# Mutating a minibinder against an HI0074 family protein

The target, an HI0074 family nucleotidyltransferase substrate binding protein from Bacillales: MDKDRLLEKLSNYERAQMRLYEATLINEEEPIIYDGVIQRFKFTFELSWKVMKVFLAYMGVTEPSSPRTTIKEAFAYGLIEDGETWIDMLIDRNKTSHLYDEAESKRIYDKIKCSYQPLLSRLYERLKEEINNLE

The starting minibinder, 82 residues long: DEAARKAKQVREFIEGAIFFGEYDAKHASSESDADAIIAITTKLVADALEILELAKTDPEAAKKRLKELRKLFLGSDKFVNQ

The site centres on the target's helical stretch from R68 to Y77. From binder helix 1, F19 and F20 rest against target F75 and its neighbours. From helix 3, F73 lies on target K72 and A76, and L74 on target T62, P64, T69 and E73. Binder D24 and D77 form salt bridges with target R68 and K72, as does binder R70 with target E73.

All structures and effects described here come from computational prediction, not measurement.

## I18T

Problem: Would the I18T variant be a stronger or a weaker candidate for binding the target?

Solution: Far weaker, the prediction suggests. Binder I18 in helix 1 has no steady target contact, yet with threonine the binder cannot be placed reliably. A smaller, polar side chain may undermine the binder's own packing. The starting design remains the running best.

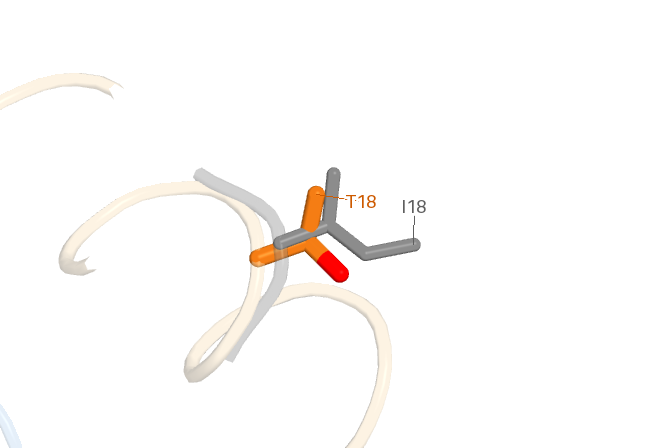
I18T overlaid on the earlier pose, old side chain gray and new orange, with no target residue (otherwise blue) near enough to draw. Throughout, dashed lines are the polar contacts of just the one model drawn; a bond that most other predictions lack is treated as absent in the text.

## E15K and E31K

Problem: What would you expect E15K and E31K to do to binding strength, if anything?

Solution: They are predicted to strengthen it. Binder position 15 only grazes target F75 before and after, and position 31 in helix 2 stays off the interface. Contacts do not explain the gain, though the shift toward positive charge may contribute. Both mutations enter the running best.

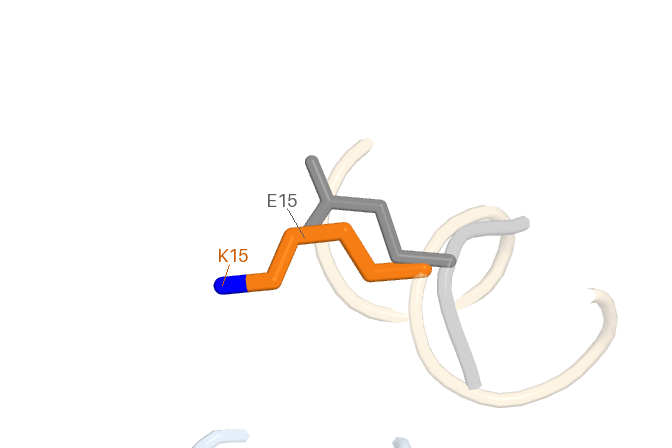
E15K, with no target residue near enough to draw.

## Q9R, G16W and F73Q

Problem: Do Q9R, G16W and F73Q weaken or strengthen the binder's grip?

Solution: They greatly weaken the predicted grip, and no reliable pose emerges. Previously, binder Q9 lies on target Y77, G16 skims target F75 and A76, and F73 covers target K72 and A76. Tryptophan may not fit where glycine sits, and Q73 gives up an aromatic surface, but their effects cannot be separated.

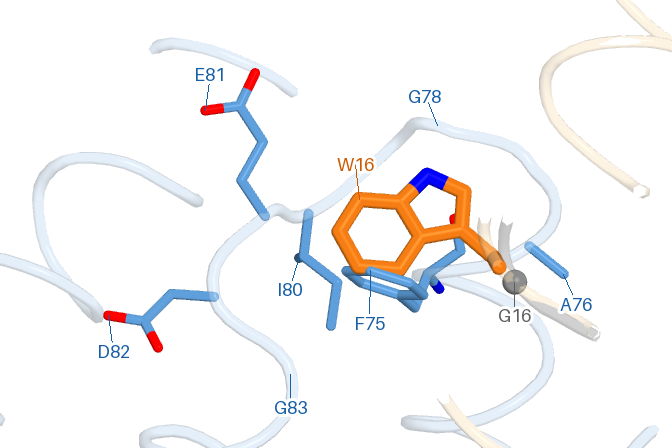
G16W overlaid on the earlier pose, with target F75, A76, G78 and I80 through G83.

## E12L, Y23R and F73Y

Problem: Would E12L, Y23R and F73Y make a stronger or a weaker candidate?

Solution: Stronger, as modelled. Binder R23 keeps tyrosine's contact with target I87 and adds a salt bridge to target E84, despite lying near the target's positive R68. Binder Y73 adds a hydrogen bond to the backbone of target K72, while L12 touches target G78 more lightly than glutamate does.

Elsewhere, binder Q9 gains a hydrogen bond to the backbone of target Y77, and D24 loses its bridge to target K72. No single mutation can claim the gain, and all three join the running best.

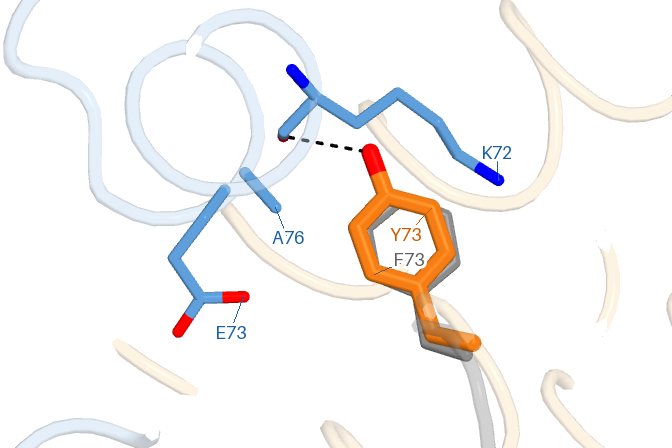
F73Y beside target K72, E73 and A76.

## Q9Y

Problem: What would you expect Q9Y to do to binding?

Solution: The prediction is a large weakening. Tyrosine still lies against target Y77 and hydrogen bonds to it, but glutamine's bond to that residue's backbone disappears, as does binder R70's contact with target V61. The slimmer amide may suit this backbone better.

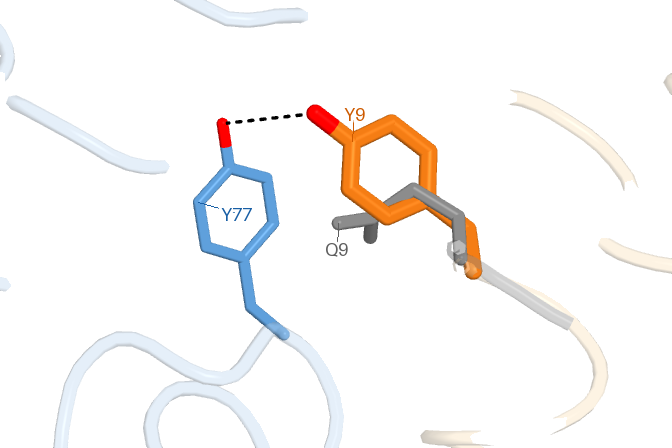
Q9Y beside target Y77.

## R5K, A17I and Y73F

Problem: Do R5K, A17I and Y73F loosen or tighten the grip?

Solution: They loosen the modelled grip sharply. Binder positions 5 and 17 make no steady target contact in either form. F73 keeps its packing but loses a hydrogen bond to target K72, and binder Q9 leaves target Y77. This candidate alone cannot show which mutation is responsible.

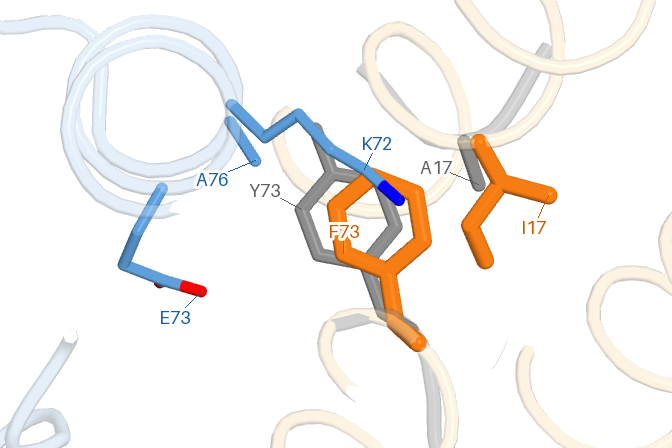
Y73F and A17I, with target K72, E73 and A76.

## I38T

Problem: Would the I38T variant bind more strongly or more weakly?

Solution: Neither; it is predicted to be about equivalent. Both side chains at this helix 2 position stay clear of the target, and the added polarity seems tolerated. The running best keeps I38.

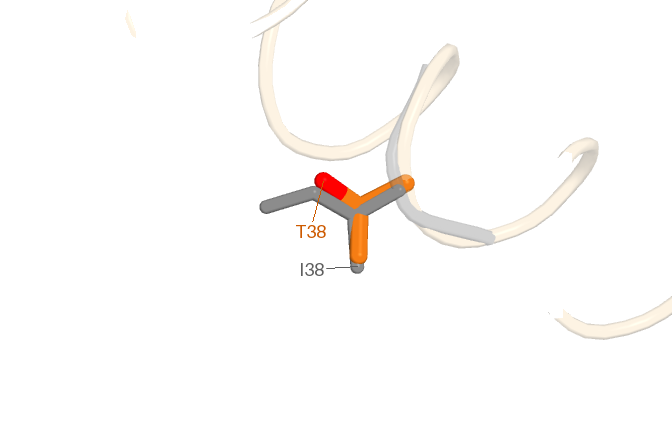
I38T, with no target residue close enough to show.

## F13V, Y73F and Q82V

Problem: What should F13V, Y73F and Q82V do to binding, if anything?

Solution: They are expected to weaken it greatly. Binder F13's backbone hydrogen bond with target A76 fades to a slight touch, perhaps because branched valine suits a helix poorly. Binder F73 drops a bond to target K72, and V82 trades a bond to target R68 for packing on R68 and L90. The blame cannot be apportioned.

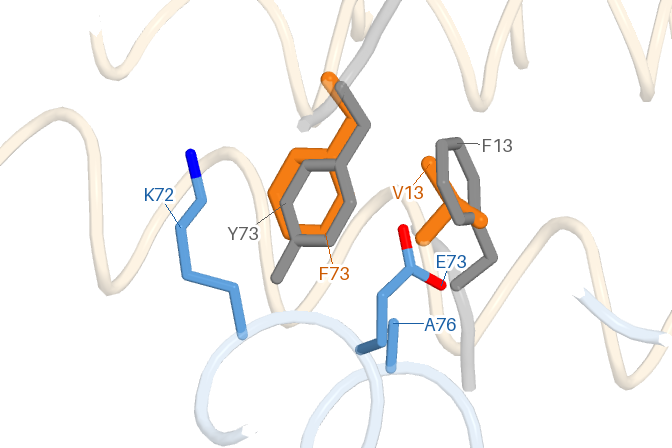
Y73F and F13V, with target K72, E73 and A76.

## L12W and D77S

Problem: Do L12W and D77S weaken or strengthen the grip?

Solution: They weaken the computed grip severely. Binder W12 spreads over target Y77, G78 and E81, while Q9 loses its hold on target Y77. Binder S77 offers a hydrogen bond to target K72 in place of salt bridges to R68 and K72. The added bulk apparently cannot offset these losses.

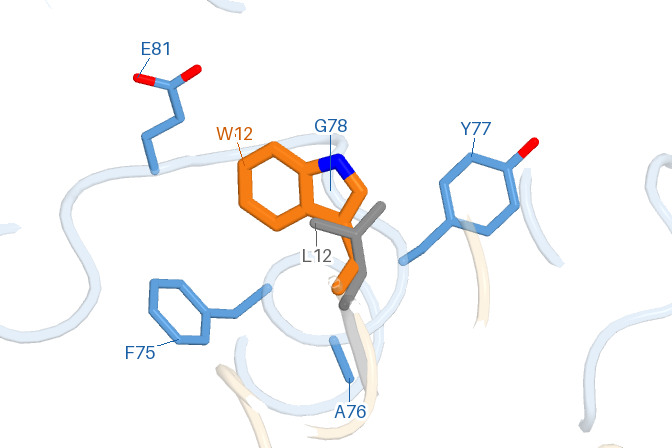
L12W beside target F75, A76, Y77, G78 and E81.

## F13V, T42N and A48G

Problem: Would F13V, T42N and A48G give a stronger or a weaker candidate?

Solution: Much weaker, by prediction. Binder V13 again lacks the backbone bond to target A76, and Q9 leaves target Y77, although R23 gains a bridge to target D88. Binder positions 42 and 48 lie off the interface, but asparagine and glycine could also destabilize helix 2.

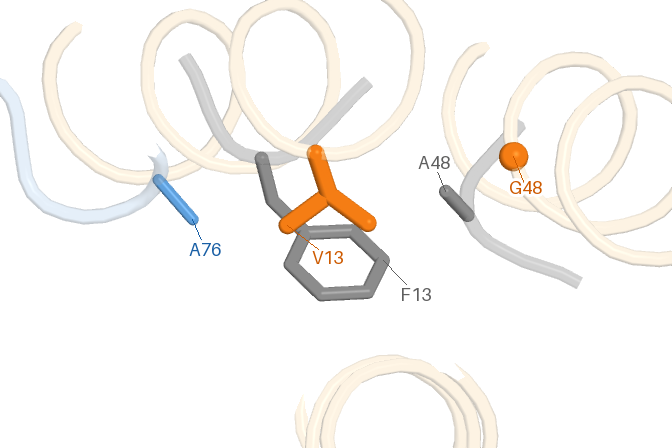
F13V and A48G, with target A76.

## F20N

Problem: What would you expect from F20N?

Solution: Far weaker predicted binding, with no dependable pose. Binder F20 nestles against target K72, F75 and I87. Small, polar asparagine probably cannot cover this largely hydrophobic patch.

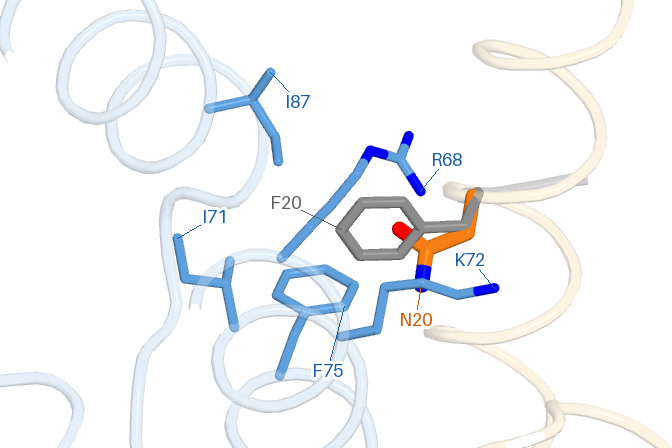
F20N overlaid on the earlier pose, with target R68, I71, K72, F75 and I87.

## Q9I, L12F and V80A

Problem: Do Q9I, L12F and V80A tighten or loosen the grip?

Solution: They loosen it, as modelled. Binder F12 settles on target Y77 and G78, but I9 loses glutamine's bond and packing there, and loop residue A80 hardly reaches target R68, where valine rests. Either loss could outweigh the new aromatic contact.

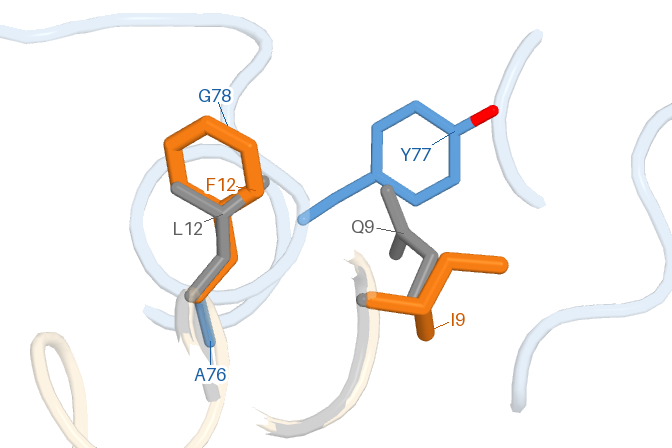
L12F and Q9I beside target A76, Y77 and G78.

## Q9T and L12I

Problem: Would Q9T with L12I be a stronger or a weaker candidate?

Solution: Far weaker, the prediction suggests. Binder I12 only brushes the target, much like leucine, whereas T9 loses contact with target Y77. Threonine may be too short to reach, though L12I could share the blame.

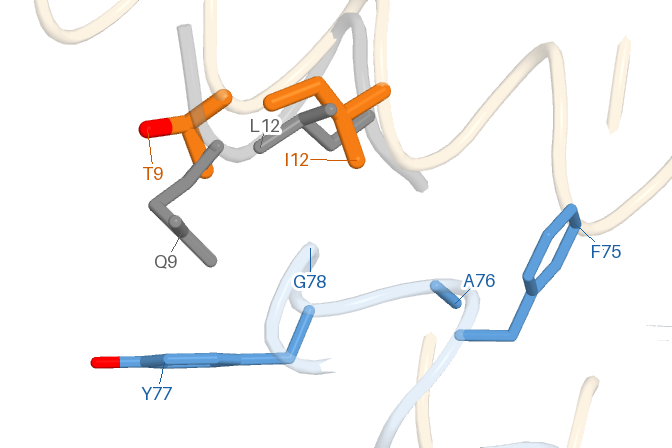
L12I and Q9T, with target F75, A76, Y77 and G78.

## L12I and D77S

Problem: What would you expect L12I and D77S to do to binding?

Solution: A large drop is predicted. Binder I12 again touches lightly, and Q9 parts from target Y77. Neutral binder S77 hydrogen bonds to target K72 but cannot balance the charges of R68 and K72 as aspartate does. Either mutation may contribute.

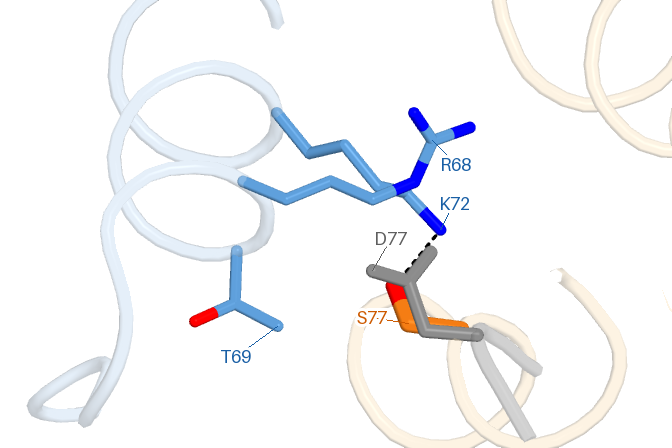
D77S beside target R68, T69 and K72.

## L49K

Problem: Does L49K weaken or strengthen the grip?

Solution: It strengthens the predicted grip. Neither leucine nor lysine at this helix 2 position steadily touches the target, so contacts offer no explanation. As with E15K and E31K, added positive charge might help. L49K joins the running best.

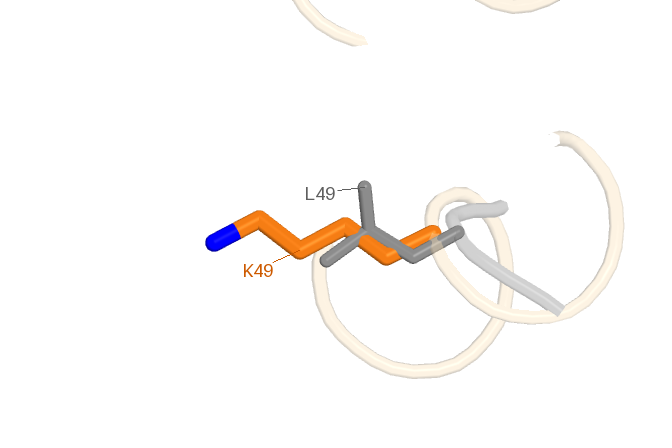
L49K, with no target residue near enough to draw.

## A17I

Problem: Would A17I alone make a stronger or a weaker candidate?

Solution: Much weaker, as computed. Binder position 17 has no steady target contact, yet Q9 loses its hydrogen bond to target Y77, and Y73 its bonds to target K72. The larger side chain may shift the binder's helices, which could also explain the earlier candidate containing A17I.

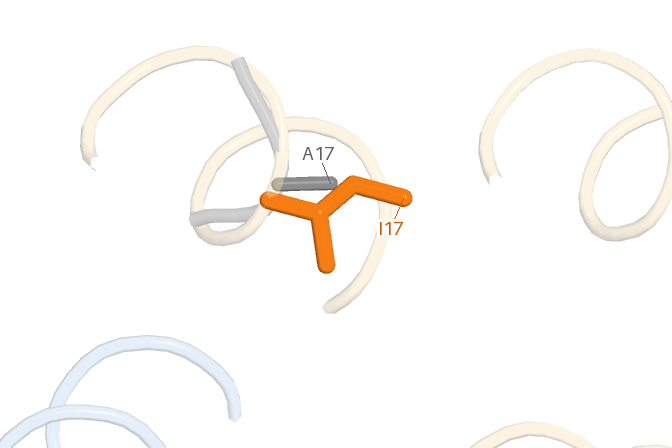
A17I, with no target residue close enough to show.

## Y73F

Problem: What would Y73F alone do to binding, if anything?

Solution: Essentially nothing, by prediction. The ring still covers target K72 and A76, so tyrosine's extra hydrogen bond seems dispensable. The earlier losses involving Y73F therefore probably stem from the accompanying mutations. The running best keeps Y73.

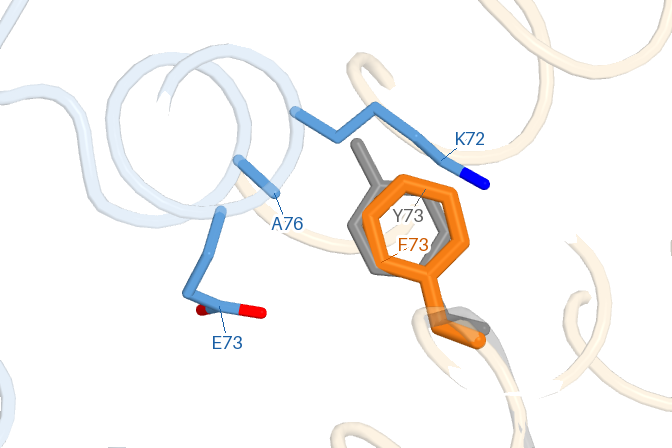
Y73F beside target K72, E73 and A76.

## D47E and Y73F

Problem: Do D47E and Y73F weaken or strengthen the grip?

Solution: Neither; the modelled grip is essentially unchanged. Binder position 47 keeps its charge and stays off the interface, while F73 lies against target K72, E73 and A76. Neither mutation is carried forward.

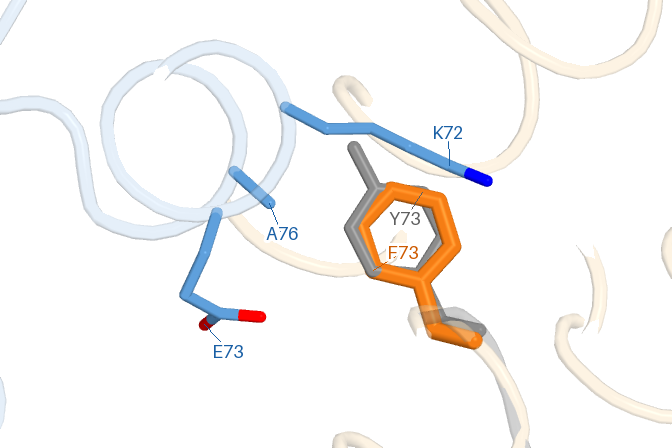
Y73F with target K72, E73 and A76.

## What the target wants

The best design carries E12L, E15K, Y23R, E31K, L49K and F73Y, and is predicted to bind far better than the start, with a confidently modelled interface.

Its sequence: DEAARKAKQVRLFIKGAIFFGERDAKHASSKSDADAIIAITTKLVADAKEILELAKTDPEAAKKRLKELRKLYLGSDKFVNQ

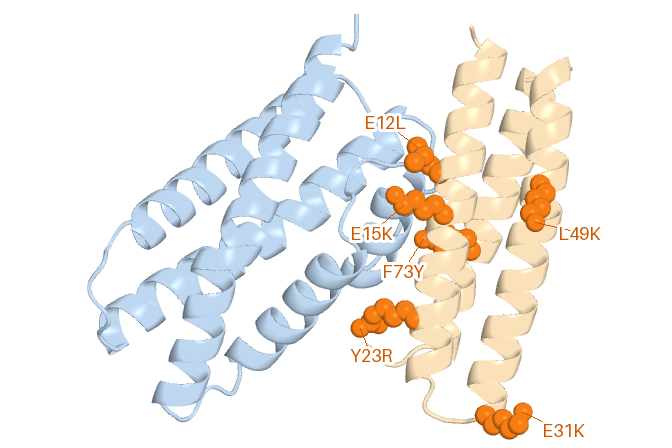
The final complex, target pale blue and binder pale orange, with side chains that differ from the start as orange spheres.

The predictions favor an aromatic centre: binder F19 and F20 around target F75, and tyrosine or phenylalanine at 73 over target K72 and A76, with hydrophobic L74 alongside. Around it they favor complementary charges, with binder D24 and D77 facing target R68, R70 facing target E73, and R23 facing target E84, though none is tested alone. In helix 1, they favor Q9 and F13, which hydrogen bond to the backbones of target Y77 and A76. Away from the interface, added lysines appear helpful.

The predictions argue against replacing binder Q9, enlarging A17 to isoleucine, or putting small polar residues at 18 or 20. G16W, F13V, D77S and replacements for L12 also look risky, although they appear only in combinations.